The target is a DUF3303 domain-containing protein from Brucellaceae. The site spans helices, strands and loops, mixing hydrophobic side chains with charges of both signs.

Target sequence: MQSGDKQVFQIQKSFGLELGRFRLKEGMSEAALQEAYQAMVTNHLSKQSGWCGQHLVKLGDGIFLDVAFAQTEDHAKTICASWRDQPVCDTFLAFIEPISMEFGTVL

Starting antibody Fv: VH: QVQLQESGPGLVKPSQTLSLTCSFSGFSLSRGSSELGWIRQPSGKGLEWLAHIYDEEFTYYNPSLKSRLTISKDTSKNQVSLKITSVTAADTAVYFCARLLLYSLTFDSWGQGTLVTVSS VL: DIQMTQSTSSLSASVGDRVTITCRASQSIGGLLNWYQQKPGKAVKLLIYWTDDDESGVPSRFSGSGSGTDYTLTISSLQQEDFATYFCQQSRSPPPTFGQGTKLEIK

Predicted complex (target, then binder):
Amino acid sequence: MQSGDKQVFQIQKSFGLELGRFRLKEGMSEAALQEAYQAMVTNHLSKQSGWCGQHLVKLGDGIFLDVAFAQTEDHAKTICASWRDQPVCDTFLAFIEPISMEFGTVL
Amino acid sequence: QVQLQESGPGLVKPSQTLSLTCSFSGFSLSRGSSELGWIRQPSGKGLEWLAHIYDEEFTYYNPSLKSRLTISKDTSKNQVSLKITSVTAADTAVYFCARLLLYSLTFDSWGQGTLVTVSS
Amino acid sequence: DIQMTQSTSSLSASVGDRVTITCRASQSIGGLLNWYQQKPGKAVKLLIYWTDDDESGVPSRFSGSGSGTDYTLTISSLQQEDFATYFCQQSRSPPPTFGQGTKLEIK
């Protein structure tokens, strides 16, 4: 068995985390949710200072998770605050019912 | 500039339906990032969230009051209405409307409030 | 639902005083705590969101701190216009819930 290079997920200590948990609104398309999320990341979030990447994750029981990393926890908060009155963020938010939000720091 | 203004009846008799209207400007409820909510404050007491709405298919209610509450909007008039059925003296309060930002769950803009007294 | 408690219903203070107002959540809210200022006959104002982030136009004498279940609002040098009622509110998860308020009165 050839041991290929293991792709290490590159998260640095002290990175900030924003963790958003939500459900898809009844009658909304999961495919459209994914498209809106990608547009929000491409056109707004990825351009914010300190943004380090993020992923939309599907969990069980109709729950979704937005896992976002930033250079620091303060960057994660600032990026989250930048959603205010942004059309591309408004489009994503129209799909969701929020459950909870958390900020944290990678140890 | 986001602006909100409540209007209501001032005085309502017990067992009647209380109807409130919020007129708003400076944002659109047809976007997904903003919701309009109703919060009340009985005299000398804290704030109690009642309901919020961003469109007619997506309305949310305080579970303890849900059976008595109806929130609706009229986008042509930029108005949101709240109805509370079967009122009692316990519904006497100042009623506020406020914008709820969905991404942060903060109320960033509020009206001045309107007093409603439930009295015989 | 997450219950918010402000154990002090009123405080008396003088202009120039340092004032601290406290708020406790019934469970950890991970720093997702907001502060509002209410004056009679006026719209309620958002002062601080997410523990310690100032809303635009808020004077620097207002600051917040706390973590887990315990949070504080501090006014470093009280001004005449600061006599008002202050509410906390949690942003951790719906429904949004508020403290009972703390009225700051002139001594």

All structures here are computed, and every statement about binding is a prediction drawn from a modelled interface, with nothing measured. HC and LC mark the antibody's heavy and light chains, each numbered sequentially. The parent is the best design so far, and mutations carry forward only when a mutant replaces it.

The first mutant combines HC Tyr54Met, Phe58Asp and Leu101Asp, and predicted affinity falls sharply. In the parent, both CDR-H2 aromatics rest against target Lys25, while HC Leu101 in CDR-H3 lies against target Arg84. The mutant cannot be placed reliably on the target. Trading nonpolar surface for carboxylates may be costly, but no single mutation can be blamed.

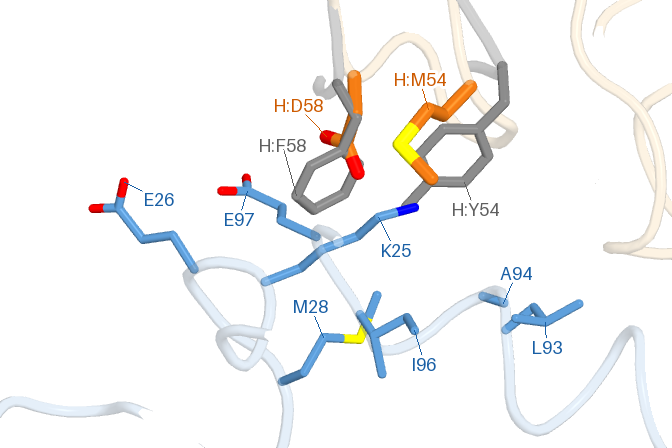
HC Phe58Asp and Tyr54Met laid onto the parent's pose near target Lys25, Met28 and Ala94, with old side chains gray, new ones orange and target residues blue. Each close-up shows one of several predicted models, with close polar atoms joined by dashes; some don't hold up in repeat predictions, and the text doesn't count them.

HC Ser33Trp is predicted to bind far more weakly. This CDR-H1 serine hydrogen-bonds to target Asp90 and sits against target Leu93. With tryptophan, no dependable binding arrangement emerges, perhaps because the rigid indole does not fit there.

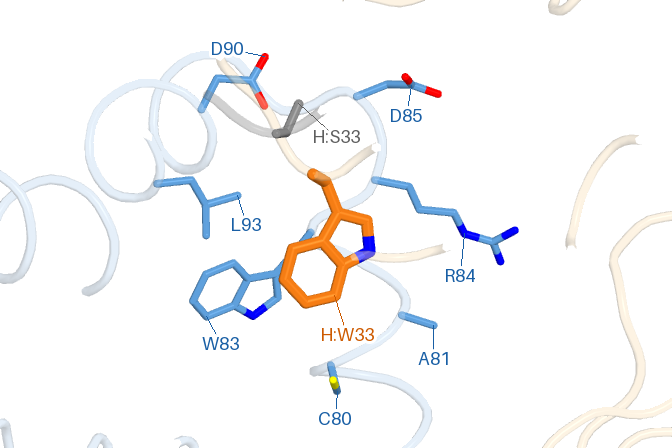
HC Ser33Trp with target Trp83, Asp90 and Leu93.

With LC Arg92Tyr and Ser93Leu in CDR-L3, predicted affinity is about unchanged. The arginine's salt bridge to target Glu102 and backbone hydrogen bond to target Met101 disappear, as does the serine's contact with target Ser100. Both replacements only graze the target, so the contacts do not explain why this is tolerated.

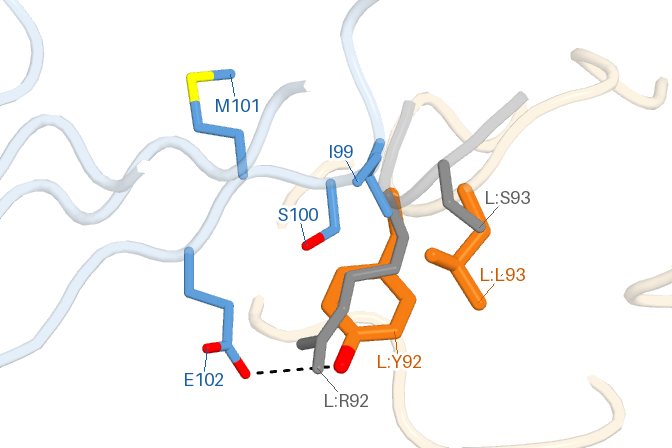
LC Arg92Tyr and Ser93Leu beside target Ile99 through Glu102.

Combining HC Tyr103Trp with LC Leu32His and Arg92Leu makes the modelled interaction much weaker. In the parent, HC Tyr103 lies against target Cys80, Ala81, Trp83 and Arg84, LC Leu32 covers target Met101 and Phe103, and LC Arg92 pairs with target Glu102. With three loops changed and no trustworthy pose, the cause stays open.

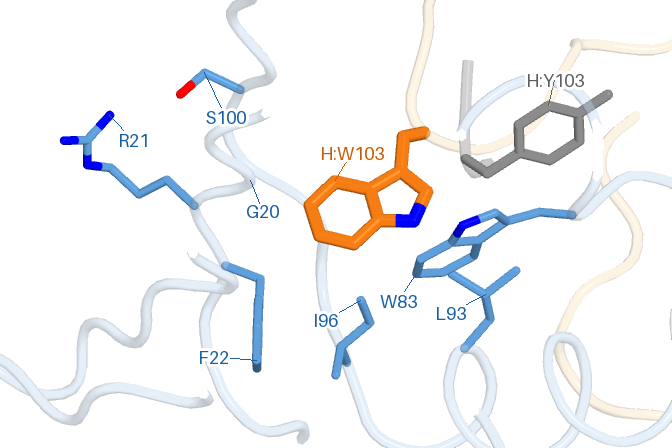
HC Tyr103Trp with target Phe22, Trp83, Leu93 and Ile96.

LC Pro94Glu leaves predicted affinity level. Replacing this CDR-L3 proline frees a backbone NH, and a main-chain hydrogen bond forms with target Ile99. HC Leu102 meanwhile loses contact with target Leu93, which may offset any benefit.

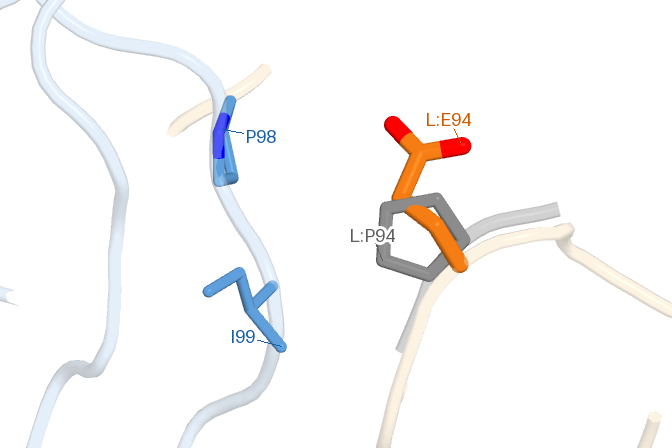
LC Pro94Glu near target Pro98 and Ile99.

LC Ser91Thr, in the same loop, is expected to bind much like the parent. Serine only brushes target Met101, and threonine makes no lasting contact. HC Tyr103 loses its contact with target Ala81 and its hydrogen bond to target Arg84, at no evident cost.

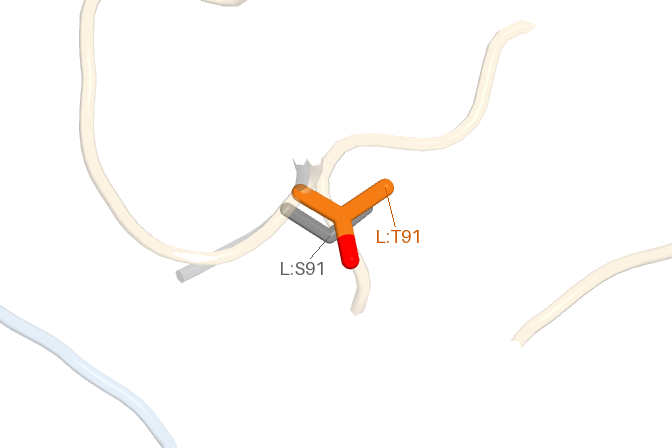
LC Ser91Thr, with no target residue close enough to draw.

For HC Phe58Ile, the modelled interaction holds steady. Isoleucine gives up the ring's packing against target Lys25 and Met28, and HC Tyr60 loses its hydrogen bond to target Glu97. A new salt bridge from HC Asp55 to target Lys25 may compensate.

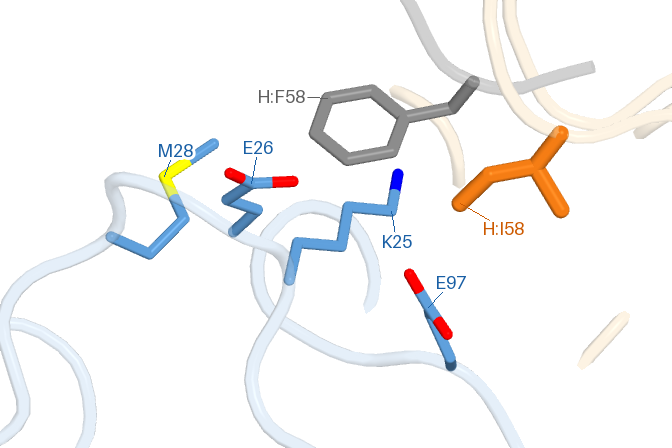
HC Phe58Ile near target Lys25, Met28 and Glu97.

With LC Gly30Asn, predicted affinity rises, and this mutant becomes the parent. The CDR-L1 glycine has no stable contact, whereas asparagine reaches target Glu102 and hydrogen-bonds to the backbone of target Phe103. A short amide is a good partner for a strand's exposed backbone, which probably explains the gain.

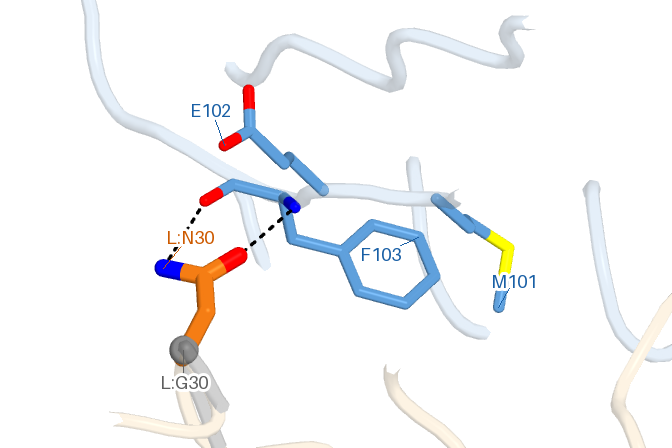
LC Gly30Asn beside target Met101, Glu102 and Phe103.

The mutant carrying HC Tyr103Trp, HC Ser104Met and LC Pro94Ser is predicted to bind far more tightly and takes over as parent. Tryptophan keeps most of tyrosine's packing, against target Cys80, Trp83, Arg84 and Leu93, and adds a hydrogen bond to that cysteine's backbone. Methionine replaces a scarcely engaged serine and covers target Ala81, while LC Ser94 bonds main chain to main chain with target Ile99.

Better filling of the helical surface by CDR-H3 is a plausible reason, since the same backbone bond brings no net gain in LC Pro94Glu, but none of the three is isolated. HC Tyr103Trp also appears in an earlier rejected combination, so a poor combination need not condemn each member.

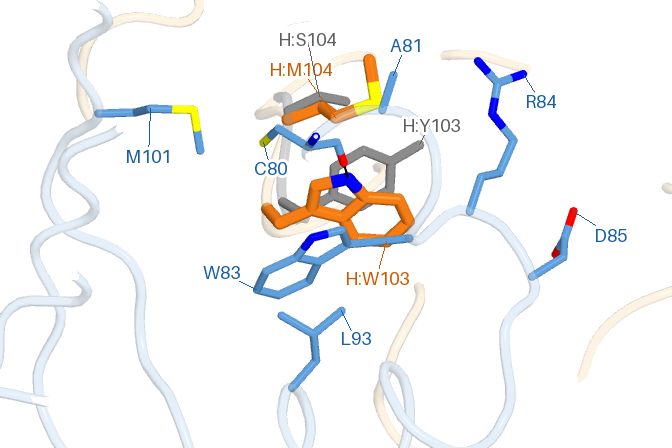
HC Tyr103Trp and Ser104Met with target Cys80, Ala81, Trp83, Arg84 and Leu93.

HC Tyr54Lys with LC Ser93Arg and Ser94Ala makes little difference to predicted affinity. Lysine exchanges packing against target Lys25 and Ala94 for hydrogen bonds to the backbone of target Leu93 and Ile96. Arginine still touches target Ser100, and alanine keeps the bond to target Ile99, which needs no side-chain hydroxyl.

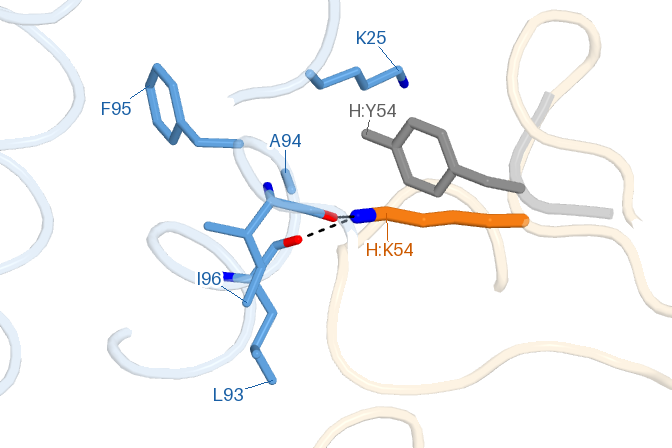
HC Tyr54Lys near target Lys25, Leu93, Ala94 and Ile96.

HC Gly32Ala in CDR-H1 is predicted to bind about as well as the parent. The added methyl settles against target Ala94, but HC Tyr54 loses contact with that same residue, so the exchange may be even.

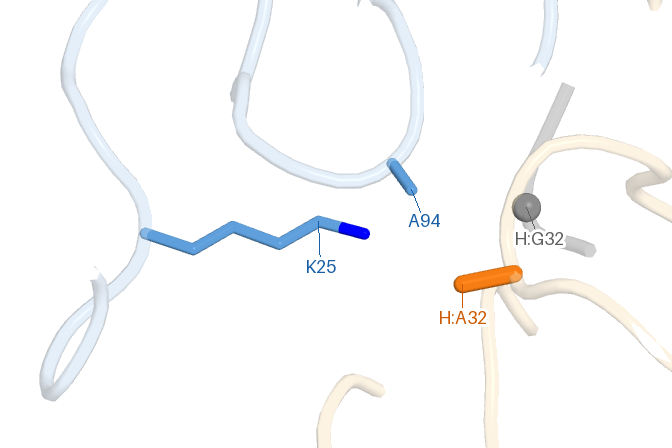
HC Gly32Ala with target Lys25 and Ala94.

LC Asp53Glu in CDR-L2 leaves the modelled interaction essentially unchanged. Aspartate only skims target Lys77, and the longer glutamate brings its negative charge near target Asp74. The extra reach appears to offer nothing useful.

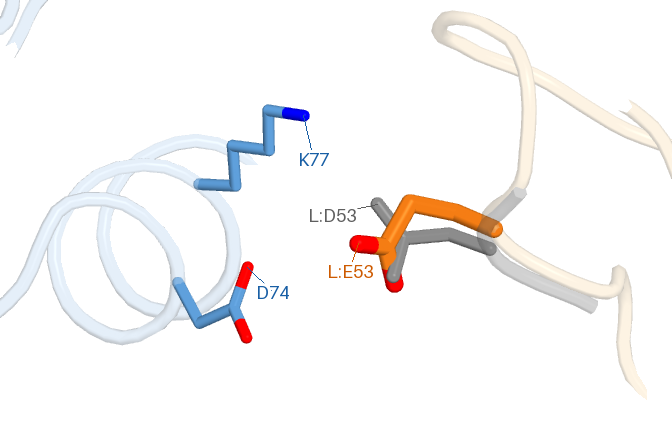
LC Asp53Glu near target Asp74 and Lys77.

When HC Gly32Ala is paired with LC Leu32Asn, predicted affinity increases, and both carry forward. Alanine contacts target Leu93 and Ala94. In CDR-L1, asparagine trades leucine's packing against target Met101 and Phe103 for a hydrogen bond to that methionine's backbone. Because the alanine alone is neutral on the same parent, the gain likely comes from the asparagine or from the pairing. LC Asp52 and Asp53 now also sit near target Asp74.

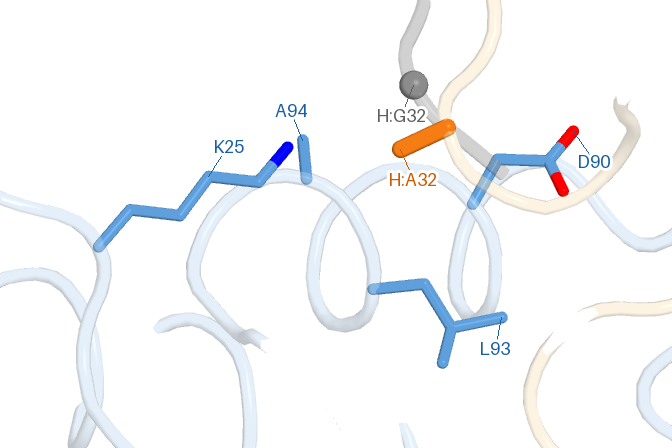
HC Gly32Ala with target Asp90, Leu93 and Ala94.

LC Asp53Ala is expected to be a stronger binder and becomes the parent. The aspartate it replaces now hydrogen-bonds to target Thr78, but faces a like charge in target Asp74. Alanine drops both interactions and stays against target Lys77. Relief of repulsion is the likely reason, consistent with glutamate bringing no benefit. The gain comes even though HC Arg31 loses its salt bridge to target Asp90.

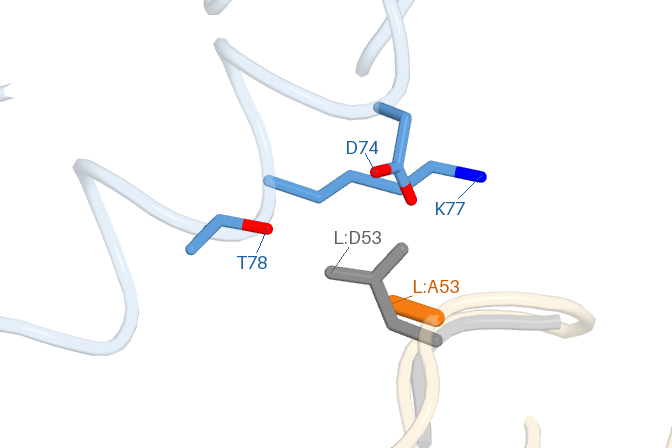
LC Asp53Ala with target Asp74, Lys77 and Thr78.

With HC Ser33Arg, predicted affinity hardly moves. Serine's hydrogen bond to target Asp90 gives way to packing against target Asp90 and Ala94, with no salt bridge from the new residue. Arginine is large but flexible, which may be why it is tolerated where tryptophan is not.

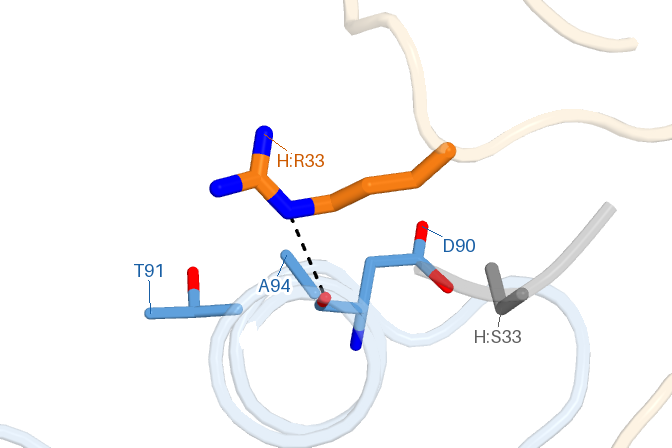
HC Ser33Arg near target Asp90, Thr91 and Ala94, with the parent laid onto the mutant's pose.

LC Tyr49Gly makes predicted affinity decrease steeply. Although a framework residue, this tyrosine lies against target Lys77 and Ala81, and glycine holds neither. Losing the ring probably leaves a gap over the helix and may loosen the adjacent CDR-L2. The salt bridge from HC Arg31 to target Asp90 returns without rescuing the mutant.

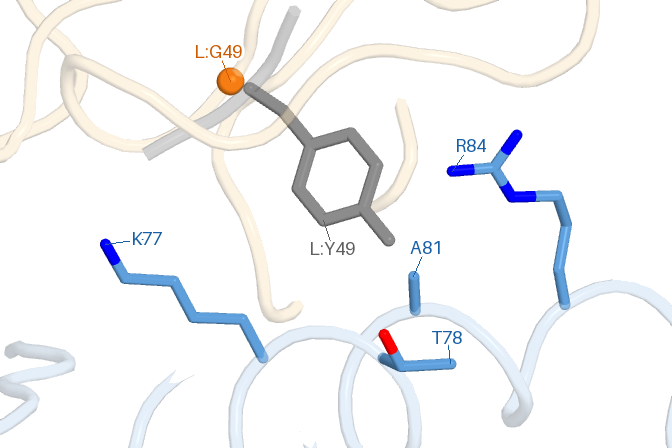
LC Tyr49Gly with target Lys77, Thr78, Ala81 and Arg84.

HC Ser33Thr gives a modelled interaction of similar strength, so the parent stays. Threonine touches target Asp90 and Leu93 but lacks serine's hydrogen bond, suggesting again that packing can stand in for it.

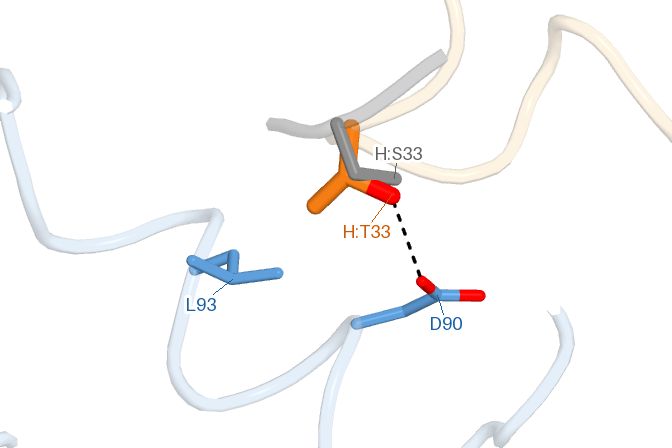
HC Ser33Thr beside target Asp90 and Leu93.

The best design overall carries HC Gly32Ala, Tyr103Trp and Ser104Met with LC Gly30Asn, Leu32Asn, Asp53Ala and Pro94Ser. It is predicted to bind far more tightly than the starting Fv, and its interface is modelled with confidence.

Final sequence: VH: QVQLQESGPGLVKPSQTLSLTCSFSGFSLSRASSELGWIRQPSGKGLEWLAHIYDEEFTYYNPSLKSRLTISKDTSKNQVSLKITSVTAADTAVYFCARLLLWMLTFDSWGQGTLVTVSS VL: DIQMTQSTSSLSASVGDRVTITCRASQSINGNLNWYQQKPGKAVKLLIYWTDADESGVPSRFSGSGSGTDYTLTISSLQQEDFATYFCQQSRSSPPTFGQGTKLEIK

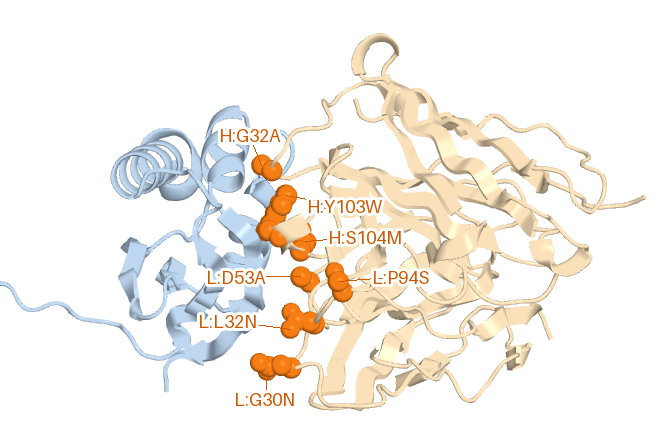
The final complex, with the target pale blue, the binder pale orange and side chains that differ from the start as orange spheres.

For this target, the predictions favor large aromatic and nonpolar side chains over the surface from target Lys77 to Arg84. LC Tyr49 has the most direct support, HC Trp103 and Met104 arrive within a combination, and LC Trp50 packs there but is untested. Along target Met101 to Phe103, they favor short, hydrogen-bonding amides at LC 30 and 32, and near target Asp74, a small neutral residue at LC 53.

Salt bridges surround this core in the model: LC Asp52 to target Lys77, LC Glu55 and HC Asp108 to target Arg84, and HC Arg99 to target Asp85, though no mutant probes them. HC 54 and 58 and LC 91 to 94 accept some substitutions with little predicted effect. The predictions argue against a rigid, bulky ring at HC 33, a negative charge at LC 53 and stripping the side chain from LC 49, and, less certainly, against acids in place of the nonpolar residues at HC 58 and 101.